Nanobody design against a Rhodobacterales DUF4410 protein

The binder, a nanobody, covers a patch of β-strands and neighboring loops on a DUF4410 domain-containing protein from Rhodobacterales. All structures and binding outcomes here are computed predictions, and none is measured in an assay.

Target sequence: MTRIFALLALVLTLTACAEDSENPTKLDLGDFTLGHNIVIAPDLQKGPTSRNATPEELTEALKAQLDKRLGRYDGERMVHLGVNIGAYVLARPGVPLVYTPKSVLIVTVTAWDDRAGGKFHEKPAQILAFENFGGTPILGSGHTKTREEQIAALSANAARNIEKWLAENAECMTDNPSEEALSECWKDKKPEQIEE

Starting nanobody: QVQLQESGGGLVQAGGSLRLSCAASGRTDNILAEGWFRQAPGKEREFVAAVNLIEGSTYYADSVKGRFTISRDNAKNTVFLQMNSLKPEDTAVYYCAGTFTPGVVLPPEEINYWGKGTQVTVSS

Co-folded model of the target and the binder:
């Protein structure tokens, strides 16, 4: 009996992993649940040669990605997010073999503790999102993606990086974080390296 | 929204040294790389040196490699260009530059913010 249940549990675990291929594995955010998710871009800056986006296009795309990604968490500690999109580059085609511009989305994030009625931290954390790291160096996204695809990719990557940042700060979203955690929490997120 | 202010330019004899400074103020949190360009009379503005503010990598034009050193004081939001073994060919207006376009050794068209420039004159 016990051996049959263990084998069945192993099989179900393998099928569960396959069934989650469309939905990324959740991170350990502790007792997190998403409250308000406010994304603004009042002073949005564009790279000098970037393709154009409106503030609304970027804020709506990032808000949707954050709702989708973080709405999966159903803990009991509600956290509100204030996100400011400060700058973007939607890369145009460069000059092959000479110069290939890269896309970026630059945001700052503030996390609010609903239970305490205030911010977890005073300084907003900078979080960068770059495009897909699987592309070749000579064929930047300006050659292979539409403007709309670039916005979608940057927004998805920004939401993923915000989720990772929350996971890095999970202890500081508790009632009694350690002094060590408090000294390291809520810092800017180190960006992933730009692939060449 | 971002202001870049150069200082440290002047007149120096060939073989001498100068140190340029660039203080950044305003909304500098978007800047991902800083550096220096220069423009001699009748010439196009050319890249000199840059530092990636995220990972700290430095880059130099071939004409200055080994003679110039770029560095940054993050606490003061200040970038420095140490110029040693100066040559008359180094005579130019030197411009501080800041960008948030990712890339290596970007052309002037990808620069978001420029300083007003500081004159460097190297006498023979």
């Amino acid at each position: 009996m016990t051996r049959i249940f263990a084998l069945l549990a192993l099989v179900l675990t393998l099928t569960a992993c396959a069934e989650d291929s469309e939905n990324p594995t959740k991170l350990d955010l502790g007792d997190f649940t998403l409250g308000h998710n406010i994304v603004i871009a009042p002073d949005l800056q564009k790279g000098p040669t970037s393709r154009n986006a409106t503030p609304e296009e970027l804020t709506e795309a990032l808000k949707a990605q954050l709702d989708k990604r973080l709405g999966r968490y159903d803990g009991e500690r509600m956290v509100h997010l204030g996100v400011n999109i400060g700058a973007y580059v939607l890369a145009r085609p460069g000059v092959p073999l000479v110069y290939t511009p890269k896309s970026v989305l630059i945001v700052t994030v503030t996390a609010w503790d609903d239970r305490a009625g205030g911010k977890f931290h005073e300084k907003p954390a900078q979080i960068l999102a770059f495009e897909n790291f699987g592309g070749t160096p000579i064929l930047g996204s300006g050659h292979t993606k539409t403007r709309e695809e670039q916005i979608a990719a940057l927004s998805a990557n920004a939401a993923r990086n915000i989720e990772k940042w929350l996971a890095e700060n999970a202890e500081c979203m508790t009632d009694n974080p350690s002094e060590e955690a408090l000294s390291e929490c809520w810092k800017d997120k180190k960006p992933e390296q730009i692939e060449e | 929204q971002v202001q870049l202010q150069e200082s440290g330019g002047g007149l120096v004899q060939a073989g001498g040294s100068l140190r340029l400074s660039c203080a950044a103020s305003g909304r500098t949190d978007n800047i991902l790389a800083e550096g220096w360009f220069r423009q001699a009379p009748g010439k196009e503005r050319e890249f000199v040196a840059a530092v990636n503010l995220i990972e700290g990598s430095t880059y130099y034009a071939d004409s200055v490699k080994g003679r110039f050193t770029i560095s940054r004081d993050n606490a003061k939001n200040t970038v420095f260009l140490q110029m040693n073994s100066l040559k008359p060919e180094d005579t130019a207006v030197y411009y501080c530059a800041g960008t948030f376009t990712p890339g290596v050794v970007l052309p002037p068209e990808e620069i978001n913010y420029w300083g007003k420039g500081t004159q460097v004159t190297v006498s023979s």

Numbering is sequential along each chain, with no antibody scheme applied. Residues belong to the binder unless labeled as the target's. Each design mutates the baseline, the best sequence so far.

Design 1. Pro102→Arg and Tyr113→Leu are both in CDR3. Pro102 rests against target Lys102, Val104 and Phe130, and Tyr113 hydrogen-bonds to target Gln45. The pair is predicted to weaken binding greatly, and no reliable pose emerges. Arginine may be ill suited to a largely nonpolar spot beside a lysine, and leucine cannot make the tyrosine's hydrogen bond.

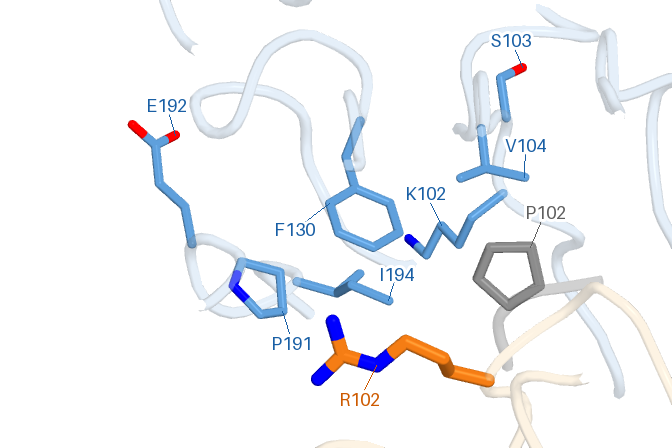
Pro102→Arg, overlaid on the earlier pose near target Lys102, Val104 and Phe130, with the old side chain gray, the new one orange and target residues blue. The close-ups each come from a single predicted structure, whose polar contacts are dashed; the text follows the consensus of the predictions, so the two can differ.

Design 2. Arg27→Asn and Asp29→Tyr change CDR1. Arg27 forms a salt bridge with target Asp43, and Asp29 hydrogen-bonds through its backbone to target Gln126. The binder bearing both outperforms the baseline in the prediction and replaces it. The pose shifts, and Asn27 makes no lasting contact. Tyr29 keeps the backbone bond, lies against target Thr108, Lys123 and Gln126, and hydrogen-bonds to the backbone of target Pro124. The ring's added contact plausibly outweighs the lost salt bridge, though neither mutation is tested alone.

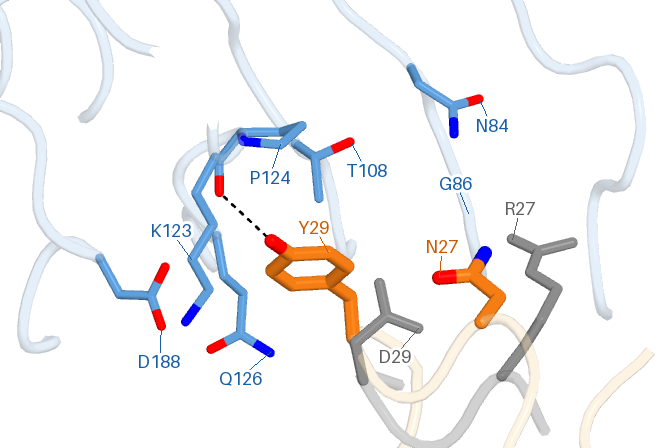
Asp29→Tyr and Arg27→Asn, with target Thr108, Lys123, Pro124 and Gln126.

Design 3. The mutations are Asn30→Arg, Pro102→Ala, Val104→Pro and Tyr113→Gln. Asn30 sits on target Gly86 and Ala87, hydrogen-bonding to the glycine's backbone, and Pro102 lies by target Phe130. Val104 has no regular contact, and Tyr113 now only grazes target Gln45. Predicted affinity worsens sharply, with no dependable pose. Arginine may fit poorly against the strand, and moving a proline could reshape CDR3.

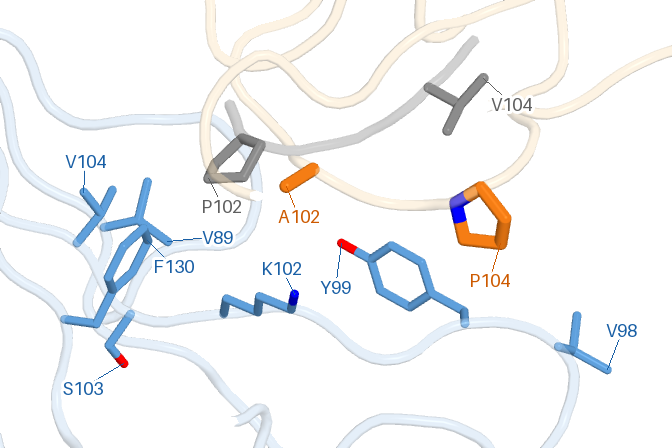
Pro102→Ala and Val104→Pro, with target Tyr99, Lys102, Val104 and Phe130.

Design 4. Tyr29→Ile and Asn30→Phe replace the ring on target Thr108 and the amide on target Gly86. When they are modeled, the complex is destabilized. Ile29 retains only its contacts with target Gln126. Phe30 loses the hydrogen bond but spreads over target Gln45, Gly86, Ala87 and Ile106. That packing and some gains in the other loops apparently fail to make up for what the old pair supplied.

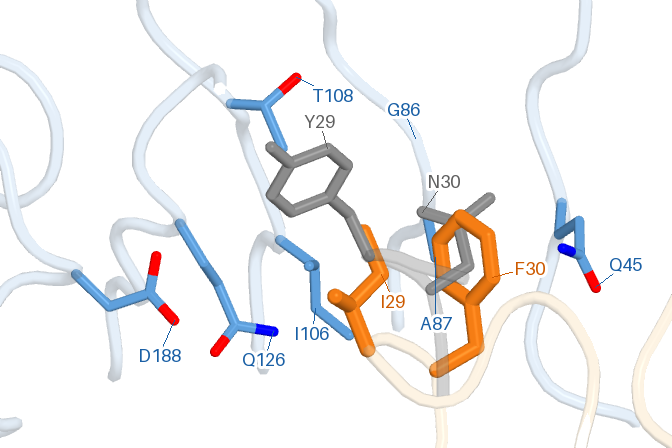
Tyr29→Ile and Asn30→Phe, with target Gly86, Ala87, Ile106, Thr108 and Gln126.

Design 5. Leu32→Gln alters a CDR1 residue lying on target Ile106 and Leu128, while Pro102→Leu alters the contact with target Lys102, Val104 and Phe130. Together they weaken predicted binding considerably. Gln32 keeps the same neighbors, but a polar amide probably suits them less well. Leu102 meets target Phe130 and Ile194, leaving the proline's other partners, and CDR3's Phe100 comes off target Ile106.

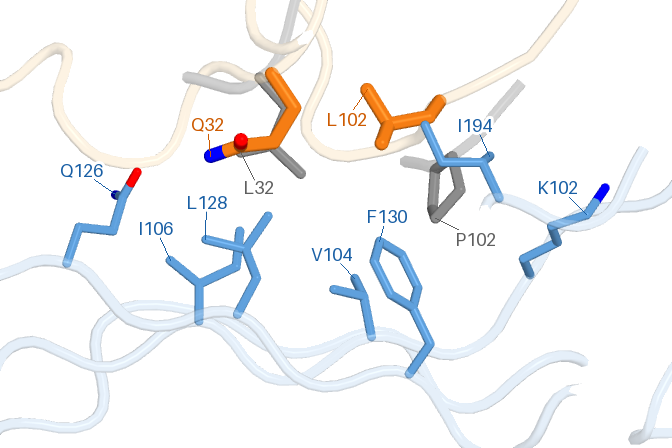
Pro102→Leu and Leu32→Gln, with target Val104, Ile106, Leu128 and Phe130.

Design 6. Asn30→Asp charges the residue bonded to target Gly86, and Ile111→Leu changes one that brushes target Pro48. This binder is predicted to underperform the baseline by a wide margin. Leu111 remains peripheral, Asp30 hardly reaches the strand, and Tyr29 loses its bond to target Pro124. Aspartate cannot donate a side-chain hydrogen bond as asparagine can, and its charge is probably costly to bury here.

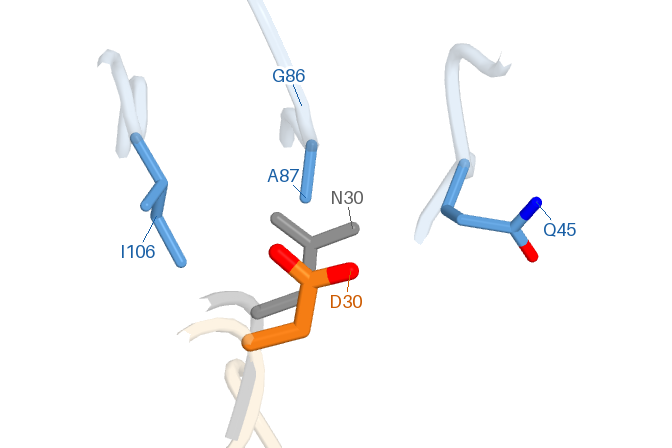
Asn30→Asp, with target Gln45, Gly86, Ala87 and Ile106.

Design 7. Tyr29→Ala and Pro102→Asn replace the rings lying on target Thr108 and Phe130, respectively. Computed affinity falls steeply. Ala29 keeps just the backbone bond to target Gln126, Asn102 touches only target Phe130, and Phe100 again leaves target Ile106. Lost packing in both loops is the likely cause.

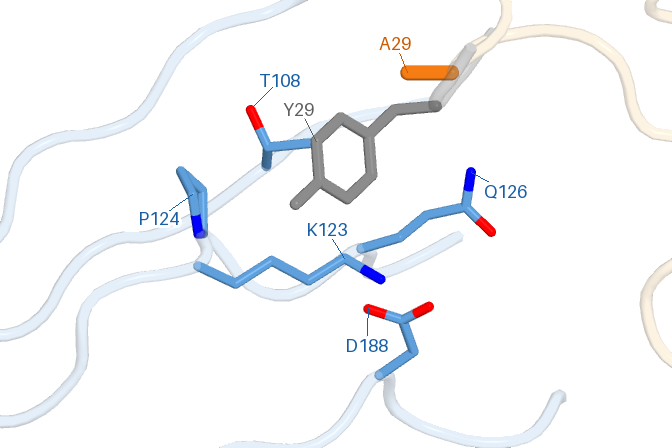
Tyr29→Ala, with target Thr108, Lys123, Pro124 and Gln126.

Design 8. Asn30→Arg, Leu32→His, Ile54→Leu and Thr101→Ile span all three CDRs. Asn30 contacts target Gly86 and Ala87, Leu32 target Ile106 and Leu128, and Ile54 target Leu128 and Pro191. Thr101 skims target Pro48 and Val89. The modeled complex is strongly destabilized and has no well-defined pose. More polar side chains facing nonpolar strand residues may be responsible, but the mutations cannot be separated.

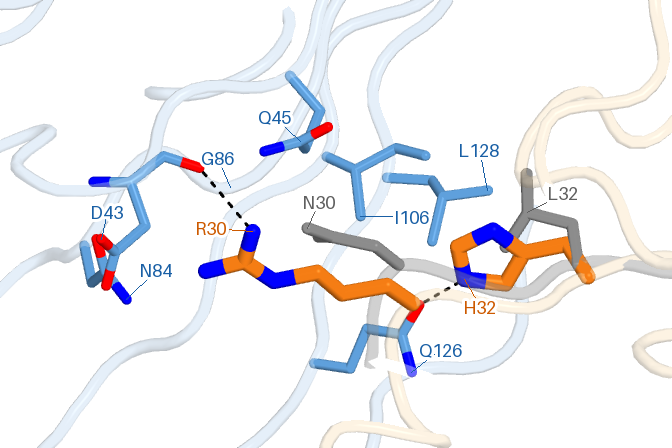
Asn30→Arg and Leu32→His, with target Gly86, Ile106 and Leu128.

Design 9. The mutations are Tyr59→His, Glu109→Asp, Glu110→Asp and Tyr113→Trp. Glu110 rests on target Thr49 and hydrogen-bonds to it. Glu109 lightly touches target Pro48 and Thr49, Tyr113 grazes target Gln45, and Tyr59 in CDR2 has no stable contact. The set is predicted to weaken binding greatly. Asp110 keeps the hydrogen bond with less packing, the other three remain marginal, and Tyr29 stops packing against target Gln126. These small changes do not explain so large a drop.

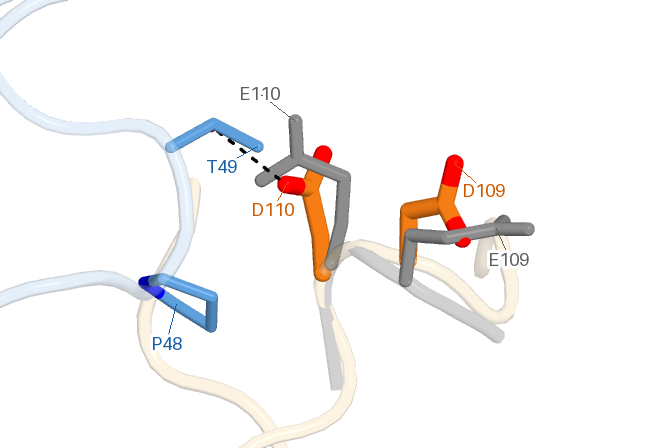
Glu110→Asp and Glu109→Asp, with target Pro48 and Thr49.

Design 10. Asn30→Gln lengthens the amide on target Gly86, and Glu110→Leu replaces the acid bonded to target Thr49. The binder bearing them falls far below the baseline in the prediction, without a trustworthy pose. The longer amide may miss its backbone partner, and leucine has no polar group to offer the threonine.

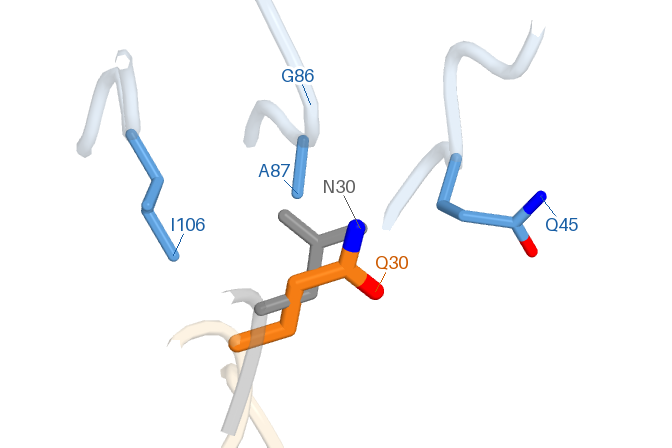
Asn30→Gln, with target Gln45, Gly86, Ala87 and Ile106.

Design 11. Asn27→Arg and Val105→Ile change residues without regular contacts. Tyr29→Thr replaces the ring on target Thr108, and Glu110→Asp shortens the acid at target Thr49. Predicted affinity worsens markedly. Arg27 regains its salt bridge to target Asp43, Asp110 hydrogen-bonds to target Thr49 and Tyr99, and Ile105 just reaches that tyrosine. Thr29, however, keeps only the backbone bond, suggesting that these gains cannot replace the ring.

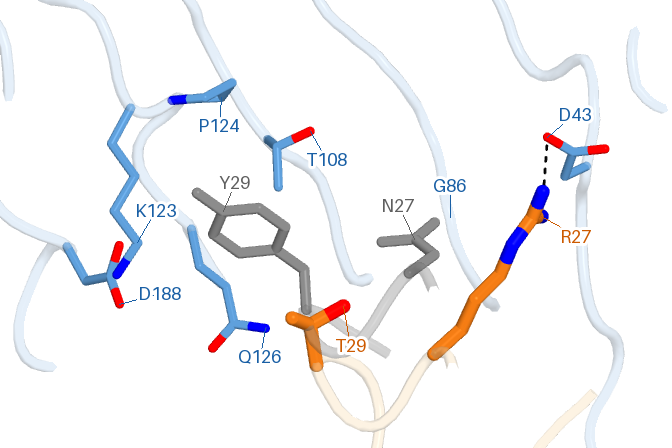
Tyr29→Thr and Asn27→Arg, with target Asp43, Thr108 and Gln126.

Design 12. Val104→Ser, Pro107→Leu, Glu110→Asp and Asn112→Ala all fall in CDR3. Val104 and Pro107 make no consistent contact, Glu110 bonds to target Thr49, and Asn112 leans on target Pro48. When these are modeled, the complex is stabilized, and all four pass into the baseline. Ser104 and Leu107 stay clear of the target, while Asp110 and Ala112 only brush its loop. The contacts do not account for the gain, and Glu110→Asp also appears in two much poorer designs.

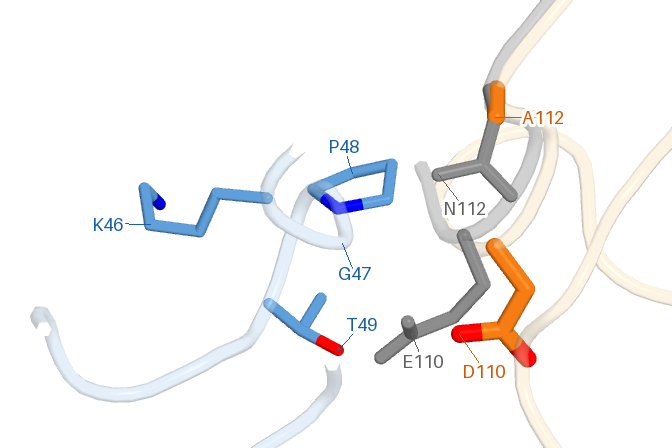
Glu110→Asp and Asn112→Ala, with target Pro48 and Thr49.

Design 13. Asn30→Leu replaces the amide bonded to target Gly86, and Thr101→Leu a residue that skims target Pro48 and Val89. The pair strengthens predicted binding and is carried forward. Leu30 gives up the hydrogen bond but covers target Gly86, Ala87 and Ile106, while Leu101 settles against target Val89, Lys102 and Val104. Tyr29 trades its bond to target Pro124 for one to target Asn84 and now meets target Ile106. Fuller burial of the nonpolar strand surface probably helps, though each leucine's share is unknown.

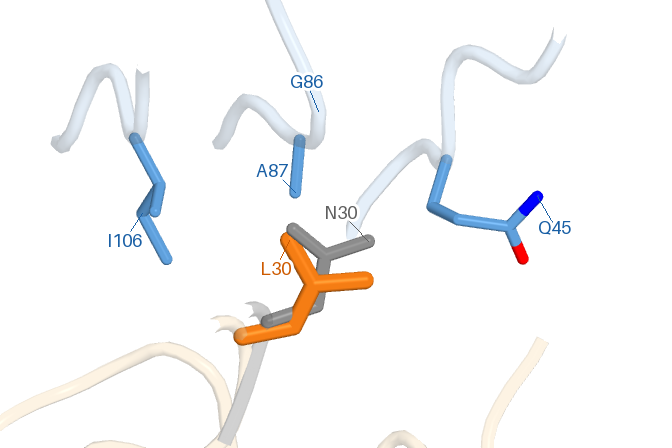
Asn30→Leu, with target Gln45, Gly86, Ala87 and Ile106.

Design 14. Tyr29→Phe removes the hydroxyl from the residue bonded to target Asn84, and Leu30→Met changes the side chain on target Gly86, Ala87 and Ile106. This binder underperforms the baseline in the prediction. Both residues keep their packing, and Phe29 adds target Val107, but the bond to target Asn84 disappears, as does one between Asp110 and target Thr49. The missing hydroxyl or methionine's greater flexibility could explain the decline.

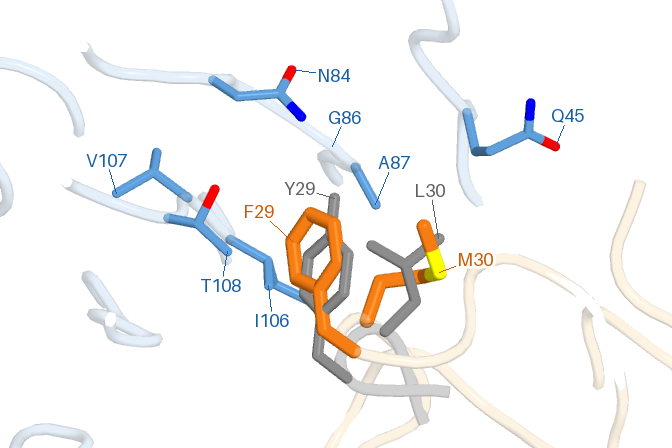
Tyr29→Phe and Leu30→Met, with target Asn84, Gly86, Ile106 and Thr108.

Design 15. The mutations are Tyr29→Phe, Leu30→Glu, Ile54→Thr and Glu109→Thr. Tyr29 bonds to target Asn84, Leu30 covers target Ala87 and Ile106, Ile54 meets target Leu128 and Pro191, and Glu109 lies on target Thr49. Computed affinity drops heavily, and no convincing pose is found. A charge at position 30 and a smaller, polar residue at 54 plausibly disrupt the nonpolar contact.

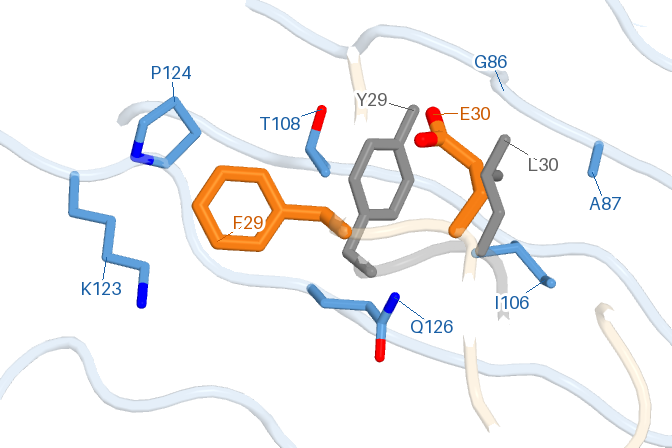
Tyr29→Phe and Leu30→Glu, with target Gly86, Ala87, Ile106 and Thr108.

Design 13 is the best overall, with a confidently modeled interface and far better predicted binding than the start. It carries Arg27→Asn, Asp29→Tyr, Asn30→Leu, Thr101→Leu, Val104→Ser, Pro107→Leu, Glu110→Asp and Asn112→Ala.

Final nanobody: QVQLQESGGGLVQAGGSLRLSCAASGNTYLILAEGWFRQAPGKEREFVAAVNLIEGSTYYADSVKGRFTISRDNAKNTVFLQMNSLKPEDTAVYYCAGTFLPGSVLLPEDIAYWGKGTQVTVSS

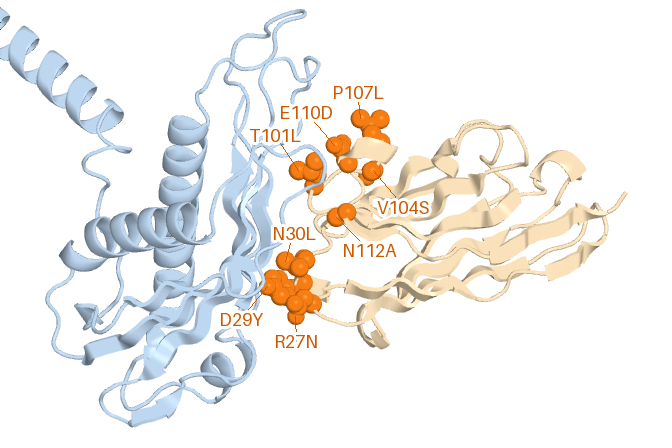
The final complex, with the target pale blue, the binder pale orange and side chains that differ from the start as orange spheres.

The predictions favor nonpolar cover over the target's strands. Leu30, Leu32 and Ile54 span target Gly86, Ala87, Ile106, Leu128 and Phe130. From CDR3, Phe100, which is never varied, reaches from the target's Gln45–Gly47 loop to its Val89 and Ile106. Leu101 covers target Val89 and Val104, and Pro102 sits on target Phe130. Polar groups are favored around this core: tyrosine at 29 both packs and bonds to target Asn84, Asp110 pairs with target Thr49 and Lys102, and Tyr113 bonds to target Gln45. The salt bridge to target Asp43 appears dispensable.

The predictions disfavor charged residues or glutamine at 30, more polar residues at 32, and any tested replacement of Tyr29 or Pro102. Every design changes several residues at once, so these preferences are inferred from combinations.